A helical minibinder against an SCP2 domain

The starting design was a helical minibinder that laid its second and third helices against an SCP2 domain-containing protein from an Alphaproteobacteria bacterium.

Target: MSDANTPNSLLAAAQKTFTEPFGGAITLLVEGGSDKAIRIDGRKTPPVVSAANAGGKADCIWRAAPDILLRAISGERGFESVYVSGQLSICGDMSVVARLNLKQAK

Starting design: SRSLLRLLRRYFSEEEARVVMSFIRQAGEEDGLSVIEVVRRLLERVEQQGGSDESFRAALADLLETLEEESAEQAQ

Predicted starting complex, target first:
Amino acid sequence: MSDANTPNSLLAAAQKTFTEPFGGAITLLVEGGSDKAIRIDGRKTPPVVSAANAGGKADCIWRAAPDILLRAISGERGFESVYVSGQLSICGDMSVVARLNLKQAK
Amino acid sequence: SRSLLRLLRRYFSEEEARVVMSFIRQAGEEDGLSVIEVVRRLLERVEQQGGSDESFRAALADLLETLEEESAEQAQ
């Protein structure tokens, strides 16, 4: 099932997308949901993607509606574009973004 | 291009310049936004979110001012 509204879909997409270390940690937060979050530990090789509670420490926090977040991390849309449009919030250390090498579905 | 990256590096560290370049390229490809439009929106988003990176915000503002001046000069 590839329904954007399930936490398992987001976790699976993040595991597919974050495959190379990037020297930091990102937390993905889903708007309008519970305290559920996805943590990507990019200091590990390969990065470790896990379910987590909101409020854990991260270098960078990405926040969006569930379907927007899934599109951004799956590569259906560039996360840069959804950030520029205001659909995705990225707070924290922007240099983490510079070190990302994401697989893109385009 | 090479000239855009060179311009960005006047305002940003190498890592920051790569961030800004990535946003310009992706938003240009997907949404048809010009360089100045992307920079304007980046500044807007950074200001809306706050955060701790005042030097990045200031650099975006300085870059935008330069781009706006160049755009005005080309219109003459």

On the binder's helix 2, Glu15 formed a salt bridge with target Arg99, Val19 and Phe23 covered hydrophobic surface, and Glu30 and Asp31 paired with target Arg77. From helix 3, binder Arg45 and Gln49 hydrogen-bonded to the target's backbone. All the structures were computed, and every effect on binding was a prediction from a model's assessment of the interface, never a measurement. Each variant was built on, and compared with, the best design so far, which we will call the template.

Variant 1. F23Y with R41Y ranked worse than the starting design. Binder Tyr23 lay against target Glu80, Tyr83 and Val84, just as the phenylalanine had, and Tyr41 still met target Val84. The contacts offered no explanation, though a hydroxyl can be costly to bury without a partner.

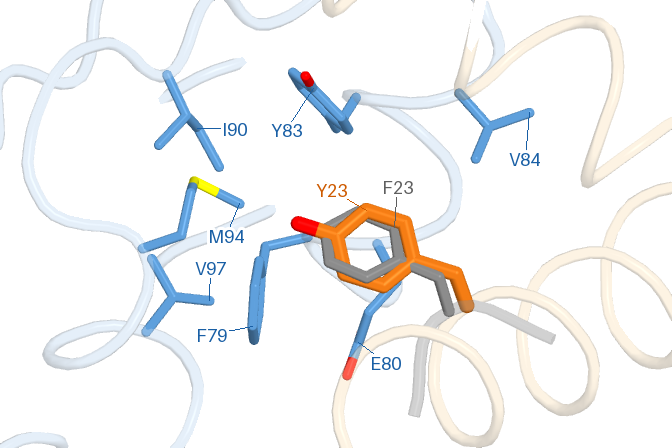
F23Y near target Glu80, Tyr83 and Val84, with the old side chain in gray, the new one in orange and the target's residues in blue. Here and below, any dashes link polar atoms that lie close in one sampled model; the text follows the consensus of the predictions, so the two can differ.

Variant 2. Q26D and D31Q together also ranked worse. Binder Gln26 had rested against target Glu80, so the aspartate put one negative charge beside another. Binder Gln31 hydrogen-bonded to target Ser81 but gave up the salt bridge to target Arg77. Either electrostatic change could have hurt.

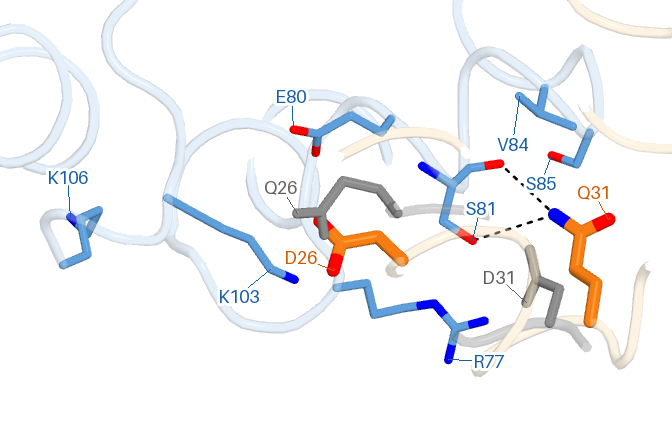
Q26D and D31Q with target Arg77, Glu80 and Ser81.

Variant 3. The combination of Q26S, Q49A and S52N ranked worse. Binder Ser26 only grazed target Glu80 and Ser81, while Ala49 kept target Cys91 but lost the hydrogen bond to the backbone of target Ile90. Binder Glu30 also lost its salt bridge to target Arg77. A new bond from binder Asn52 to the backbone of target Gly92 apparently fell short of compensating.

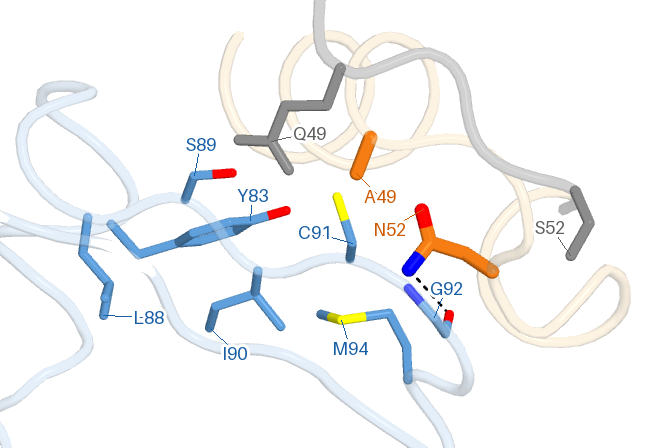
Q49A and S52N beside target Ile90, Cys91 and Gly92.

Variant 4. E16H with R41Q ranked better and became the template. Binder Glu16 had made no lasting contact, whereas the histidine settled against target Met94 and hydrogen-bonded to target Ser95, as a ring with polar nitrogens can. Binder Gln41 kept the arginine's contact with target Val84. The histidine was the more visible explanation, but neither substitution was tried alone.

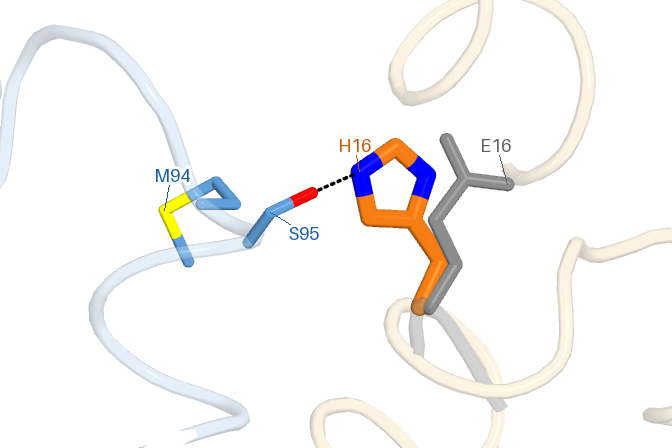
E16H next to target Met94 and Ser95.

Variant 5. With E15G, E30S and D53Y, the design ranked far worse. Binder Gly15 lost the salt bridge to target Arg99 and the hydrogen bond to target Ser95, and Ser30 lost the salt bridge to target Arg77. Binder Tyr53 removed an acid from beside target Asp93 but made little contact itself. Losing charge pairs at both ends of helix 2 probably outweighed that relief.

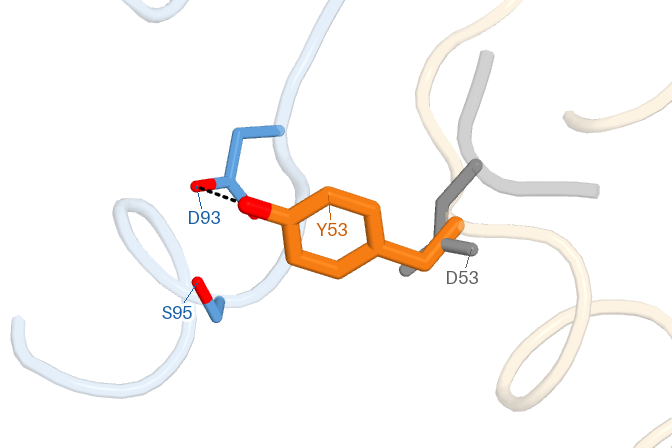
D53Y near target Asp93 and Ser95.

Variant 6. E30T plus Q49N likewise ranked far worse. Binder Glu30 had engaged target Arg77, Gly78 and Ser81, and the short, neutral threonine held none of them. Binder Asn49 kept the bond to the backbone of target Ile90 and added one to target Ser89, which left position 30 as the likelier cause.

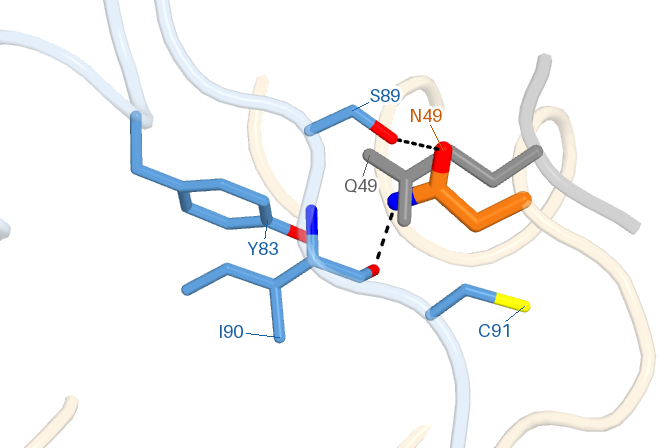
Q49N with target Ser89, Ile90 and Cys91.

Variant 7. The substitutions E15D, R45Q and Q49P ranked worse as a group. Binder Asp15 kept its charge but no longer paired with target Arg99, presumably for lack of reach. Binder Gln45 still touched target Tyr83, without the arginine's hydrogen bonds to the backbone of target Tyr83, Val84 and Ser85. Binder Pro49, a poor fit for a helix, fell out of contact.

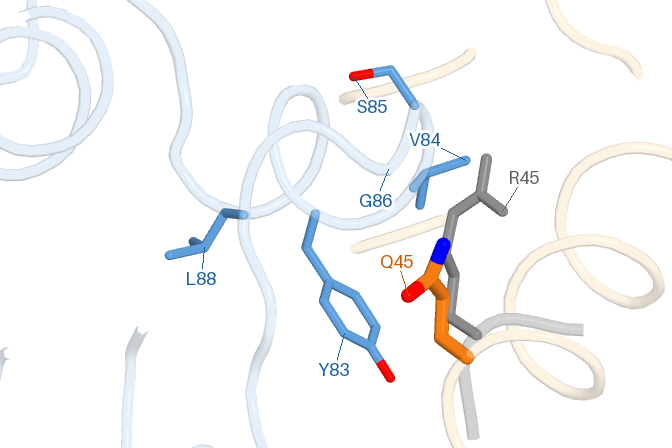
R45Q facing target Tyr83, Val84 and Ser85.

Variant 8. S22T and G51S, both small changes, ranked worse. Binder Ser22 had hydrogen-bonded to target Glu80, while the threonine merely leaned against it, and binder Gln26 lost its backbone hydrogen bond with target Ser81. Binder position 51 only brushed target Gly92, before and after. The lost polar contacts may have mattered, although binder Asp31 gained one with target Ser81.

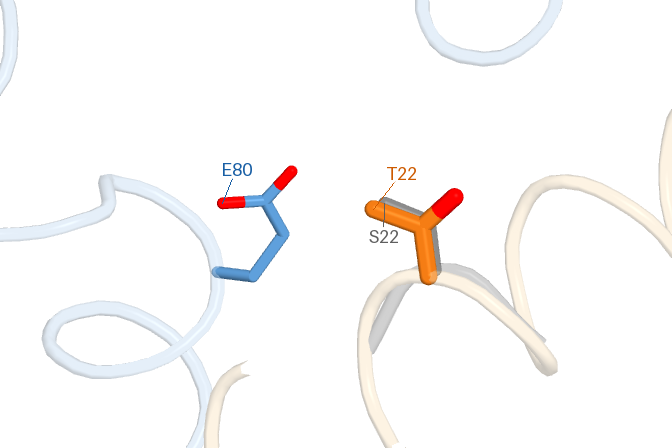
S22T beside target Glu80.

Variant 9. Q49R, S52R and D53S ranked far worse than the template. Binder Arg49 stayed on target Ser89 and Cys91, exchanging the bond to the backbone of target Ile90 for one to Ser89. Binder Arg52 and Ser53 hardly met the target, and the repulsion from target Asp93 was gone. These modest shifts did not explain so large a drop.

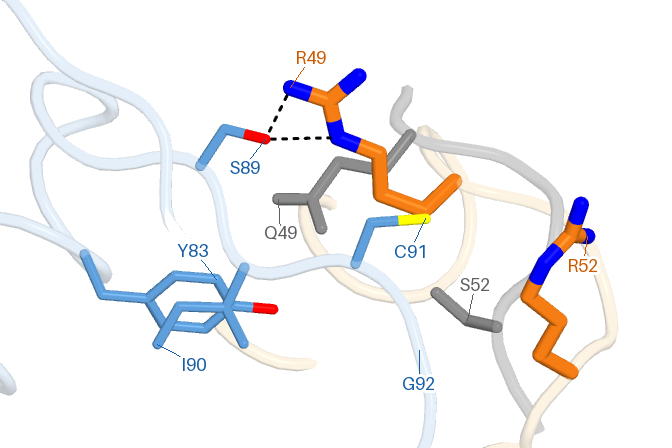
Q49R and S52R along target Ser89, Ile90, Cys91 and Gly92.

Variant 10. A design carrying E15F, E30W and F56L ranked far worse. Binder Phe15 found hydrophobic company in target Tyr83, Ile90, Met94 and Val97, but the salt bridge to target Arg99 disappeared. Binder Trp30 made no stable contact, and Leu56 left target Met94, where the phenylalanine had rested. The new hydrophobic contacts seemed a poor exchange for those lost.

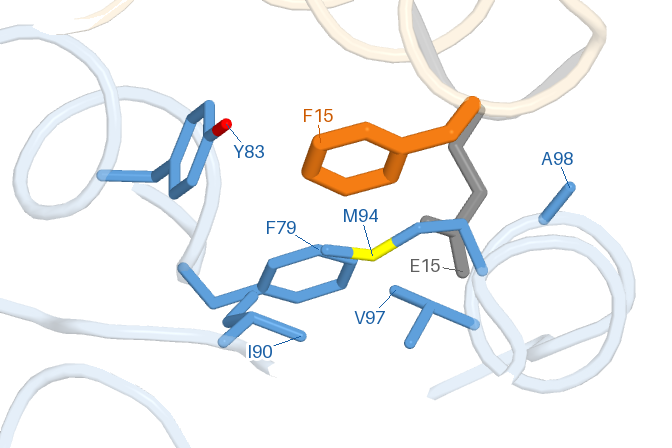
E15F among target Tyr83, Ile90, Met94 and Val97, with the old binder laid onto the new pose.

Variant 11. Q41L with G50L ranked about the same, so the template stayed. Binder Leu41 touched target Val84 as the glutamine had, and Leu50 remained at the fringe of target Cys91. The added hydrophobic bulk apparently found little more to cover.

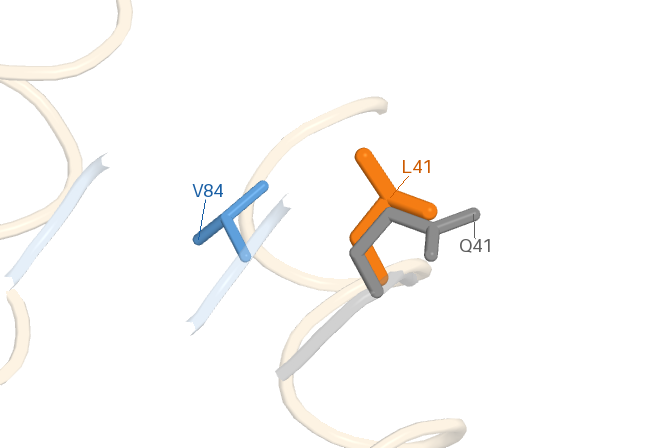
Q41L against target Val84.

Variant 12. Pairing V19A with R45M gave a design that ranked worse. Binder Ala19 kept target Ala98 but no longer reached target Val97. Binder Met45 lay along target Tyr83 and Gly86 as the arginine had, yet could not donate hydrogen bonds to the target's backbone. As with glutamine earlier, this suggested that the arginine's polar tip mattered.

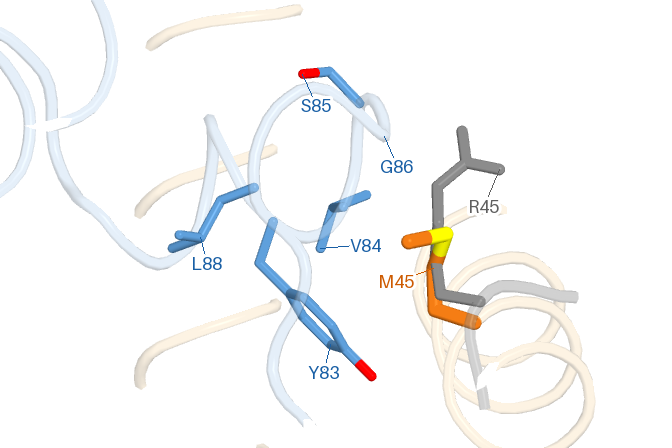
R45M with target Tyr83, Val84, Ser85 and Gly86.

Variant 13. E30Q and F56L ranked far worse. Binder Gln30, nearly the shape of glutamate but uncharged, kept the hydrogen bond to target Ser81 and lost target Arg77 and Gly78. Binder Leu56 stayed on target Met94 this time, though binder His16 lost its bond to target Ser95. The missing charge was the leading suspect, but the leucine could not be cleared.

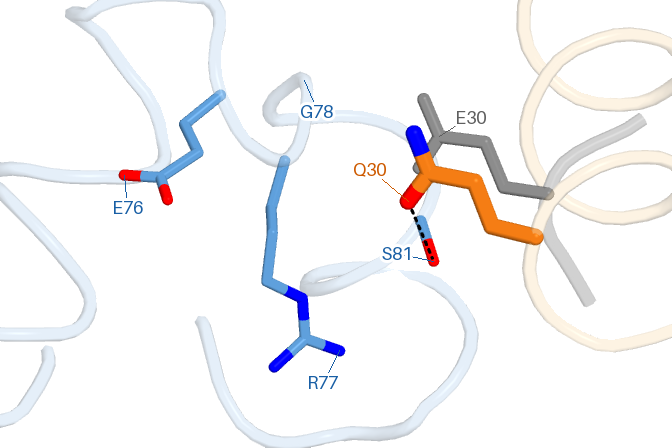
E30Q near target Arg77, Gly78 and Ser81.

Variant 14. Together, E15N, E30R and V46R ranked worse. Binder Asn15 gave up the salt bridge to target Arg99. Binder Arg30 traded its salt bridge for a bond to the backbone of target Arg77 and brought positive charge near target Lys106. Binder Arg46 reached the backbone of target Ile90 and Gly92 and touched target Met94, which the valine had not done, and this may have softened the loss.

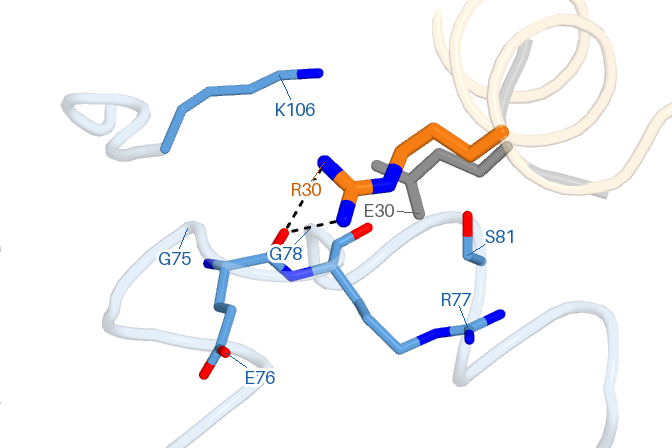
E30R near target Arg77, Ser81 and Lys106.

Variant 15. V19L with S22R ranked better, and both substitutions entered the template. Binder Leu19 kept target Val97 and Ala98 and extended to target Met94. Where serine had offered a hydrogen bond, binder Arg22 formed a salt bridge with target Glu80, lay against target Phe79 and bonded to the backbone of target Leu100. Each longer side chain plausibly suited its surroundings, one hydrophobic and the other acidic, but the credit could not be divided.

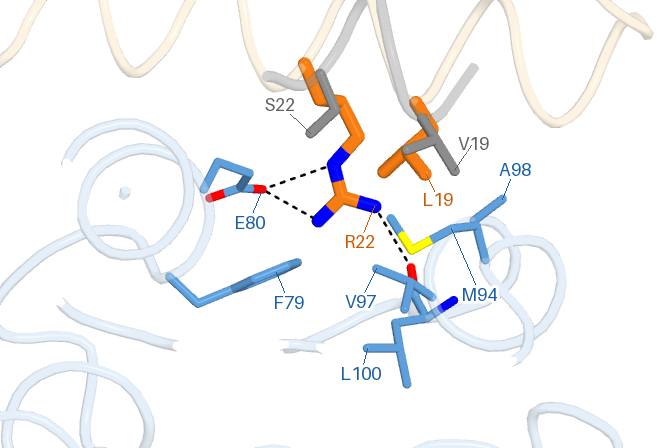
V19L and S22R with target Phe79, Glu80, Met94, Val97, Ala98 and Leu100.

Variant 16. E30M and L33F ranked worse than this new template. Binder Glu30 had by now been pairing with both Arg77 and Lys106 of the target, whereas methionine only skimmed Arg77. Binder Phe33 lost even the leucine's faint contact with target Val84. Length without charge seemed insufficient at position 30.

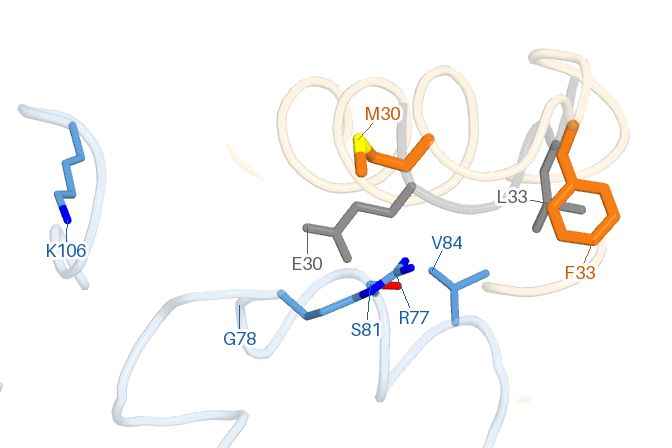
E30M and L33F with target Arg77, Ser81, Val84 and Lys106.

Variant 17. E30D, Q49A and S71A ranked better and were carried forward. Binder Asp30 preserved the salt bridge to target Arg77 and the hydrogen bond to target Ser81, while letting go of target Gly78 and Lys106. Binder Ala49 kept only target Cys91, and binder position 71 stayed away from the interface. Elsewhere, binder Phe23 gained target Phe79 and Arg22 bonded to the backbone of target Ala98, while Asp31 lost target Arg77. These mixed changes did not single out a cause, and Q49A had also appeared in a variant that ranked worse.

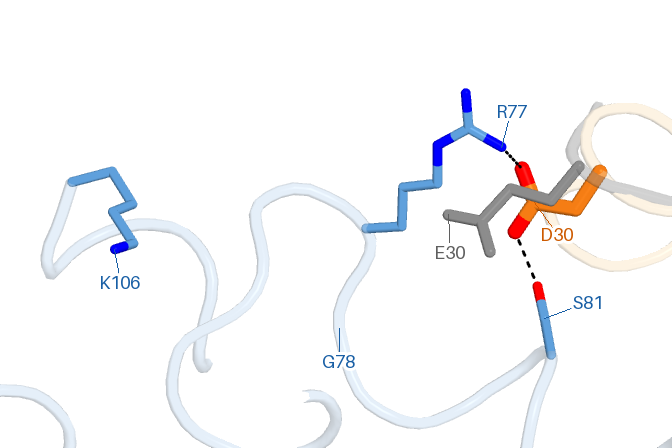
E30D with target Arg77, Gly78, Ser81 and Lys106.

That design was the best overall. It carried E16H, V19L, S22R, E30D, R41Q, Q49A and S71A, ranked far better than the start, and had a confidently predicted interface.

Final design: SRSLLRLLRRYFSEEHARLVMRFIRQAGEDDGLSVIEVVRQLLERVEQAGGSDESFRAALADLLETLEEEAAEQAQ

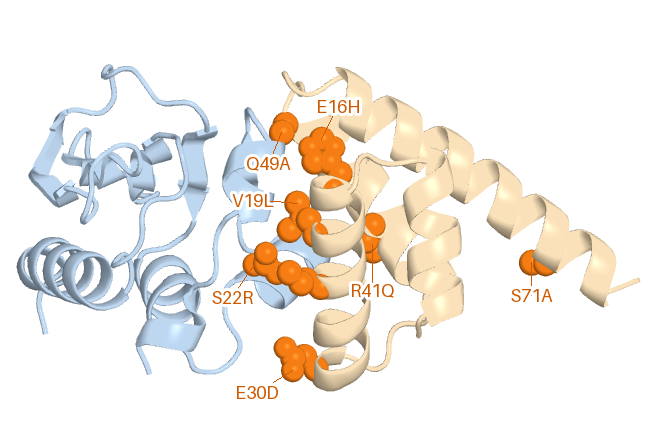
The final complex, with the target in pale blue, the binder in pale orange and the side chains that differ from the start as orange spheres.

So what did this target want from a binder? Because substitutions always came in groups, the lessons are inferences. Most consistently, the predictions favored an acid at binder position 30, either glutamate or aspartate, facing target Arg77 and Ser81. Every variant with a neutral or positive residue there ranked worse, often by far. They also favored glutamate at binder position 15, long enough to reach target Arg99, and arginine at 22, opposite target Glu80.

Between those charge pairs, the predictions favored hydrophobic cover, with binder Leu19 on target Val97 and Ala98, Phe23 over target Tyr83 and Val84, and Phe56 on target Met94. Hydrogen bonds completed the interface, from binder His16 to target Ser95, between Gln26 and target Ser81, and from Arg45 to the target's backbone at Tyr83 through Ser85. Binder position 41 accepted glutamine or leucine, and position 49 could make do with alanine.

The changes to avoid, by these predictions, were removing the acid at binder position 30, shortening or neutralizing Glu15, shrinking position 19, replacing Arg45 with a neutral side chain, and placing an acid beside target Glu80.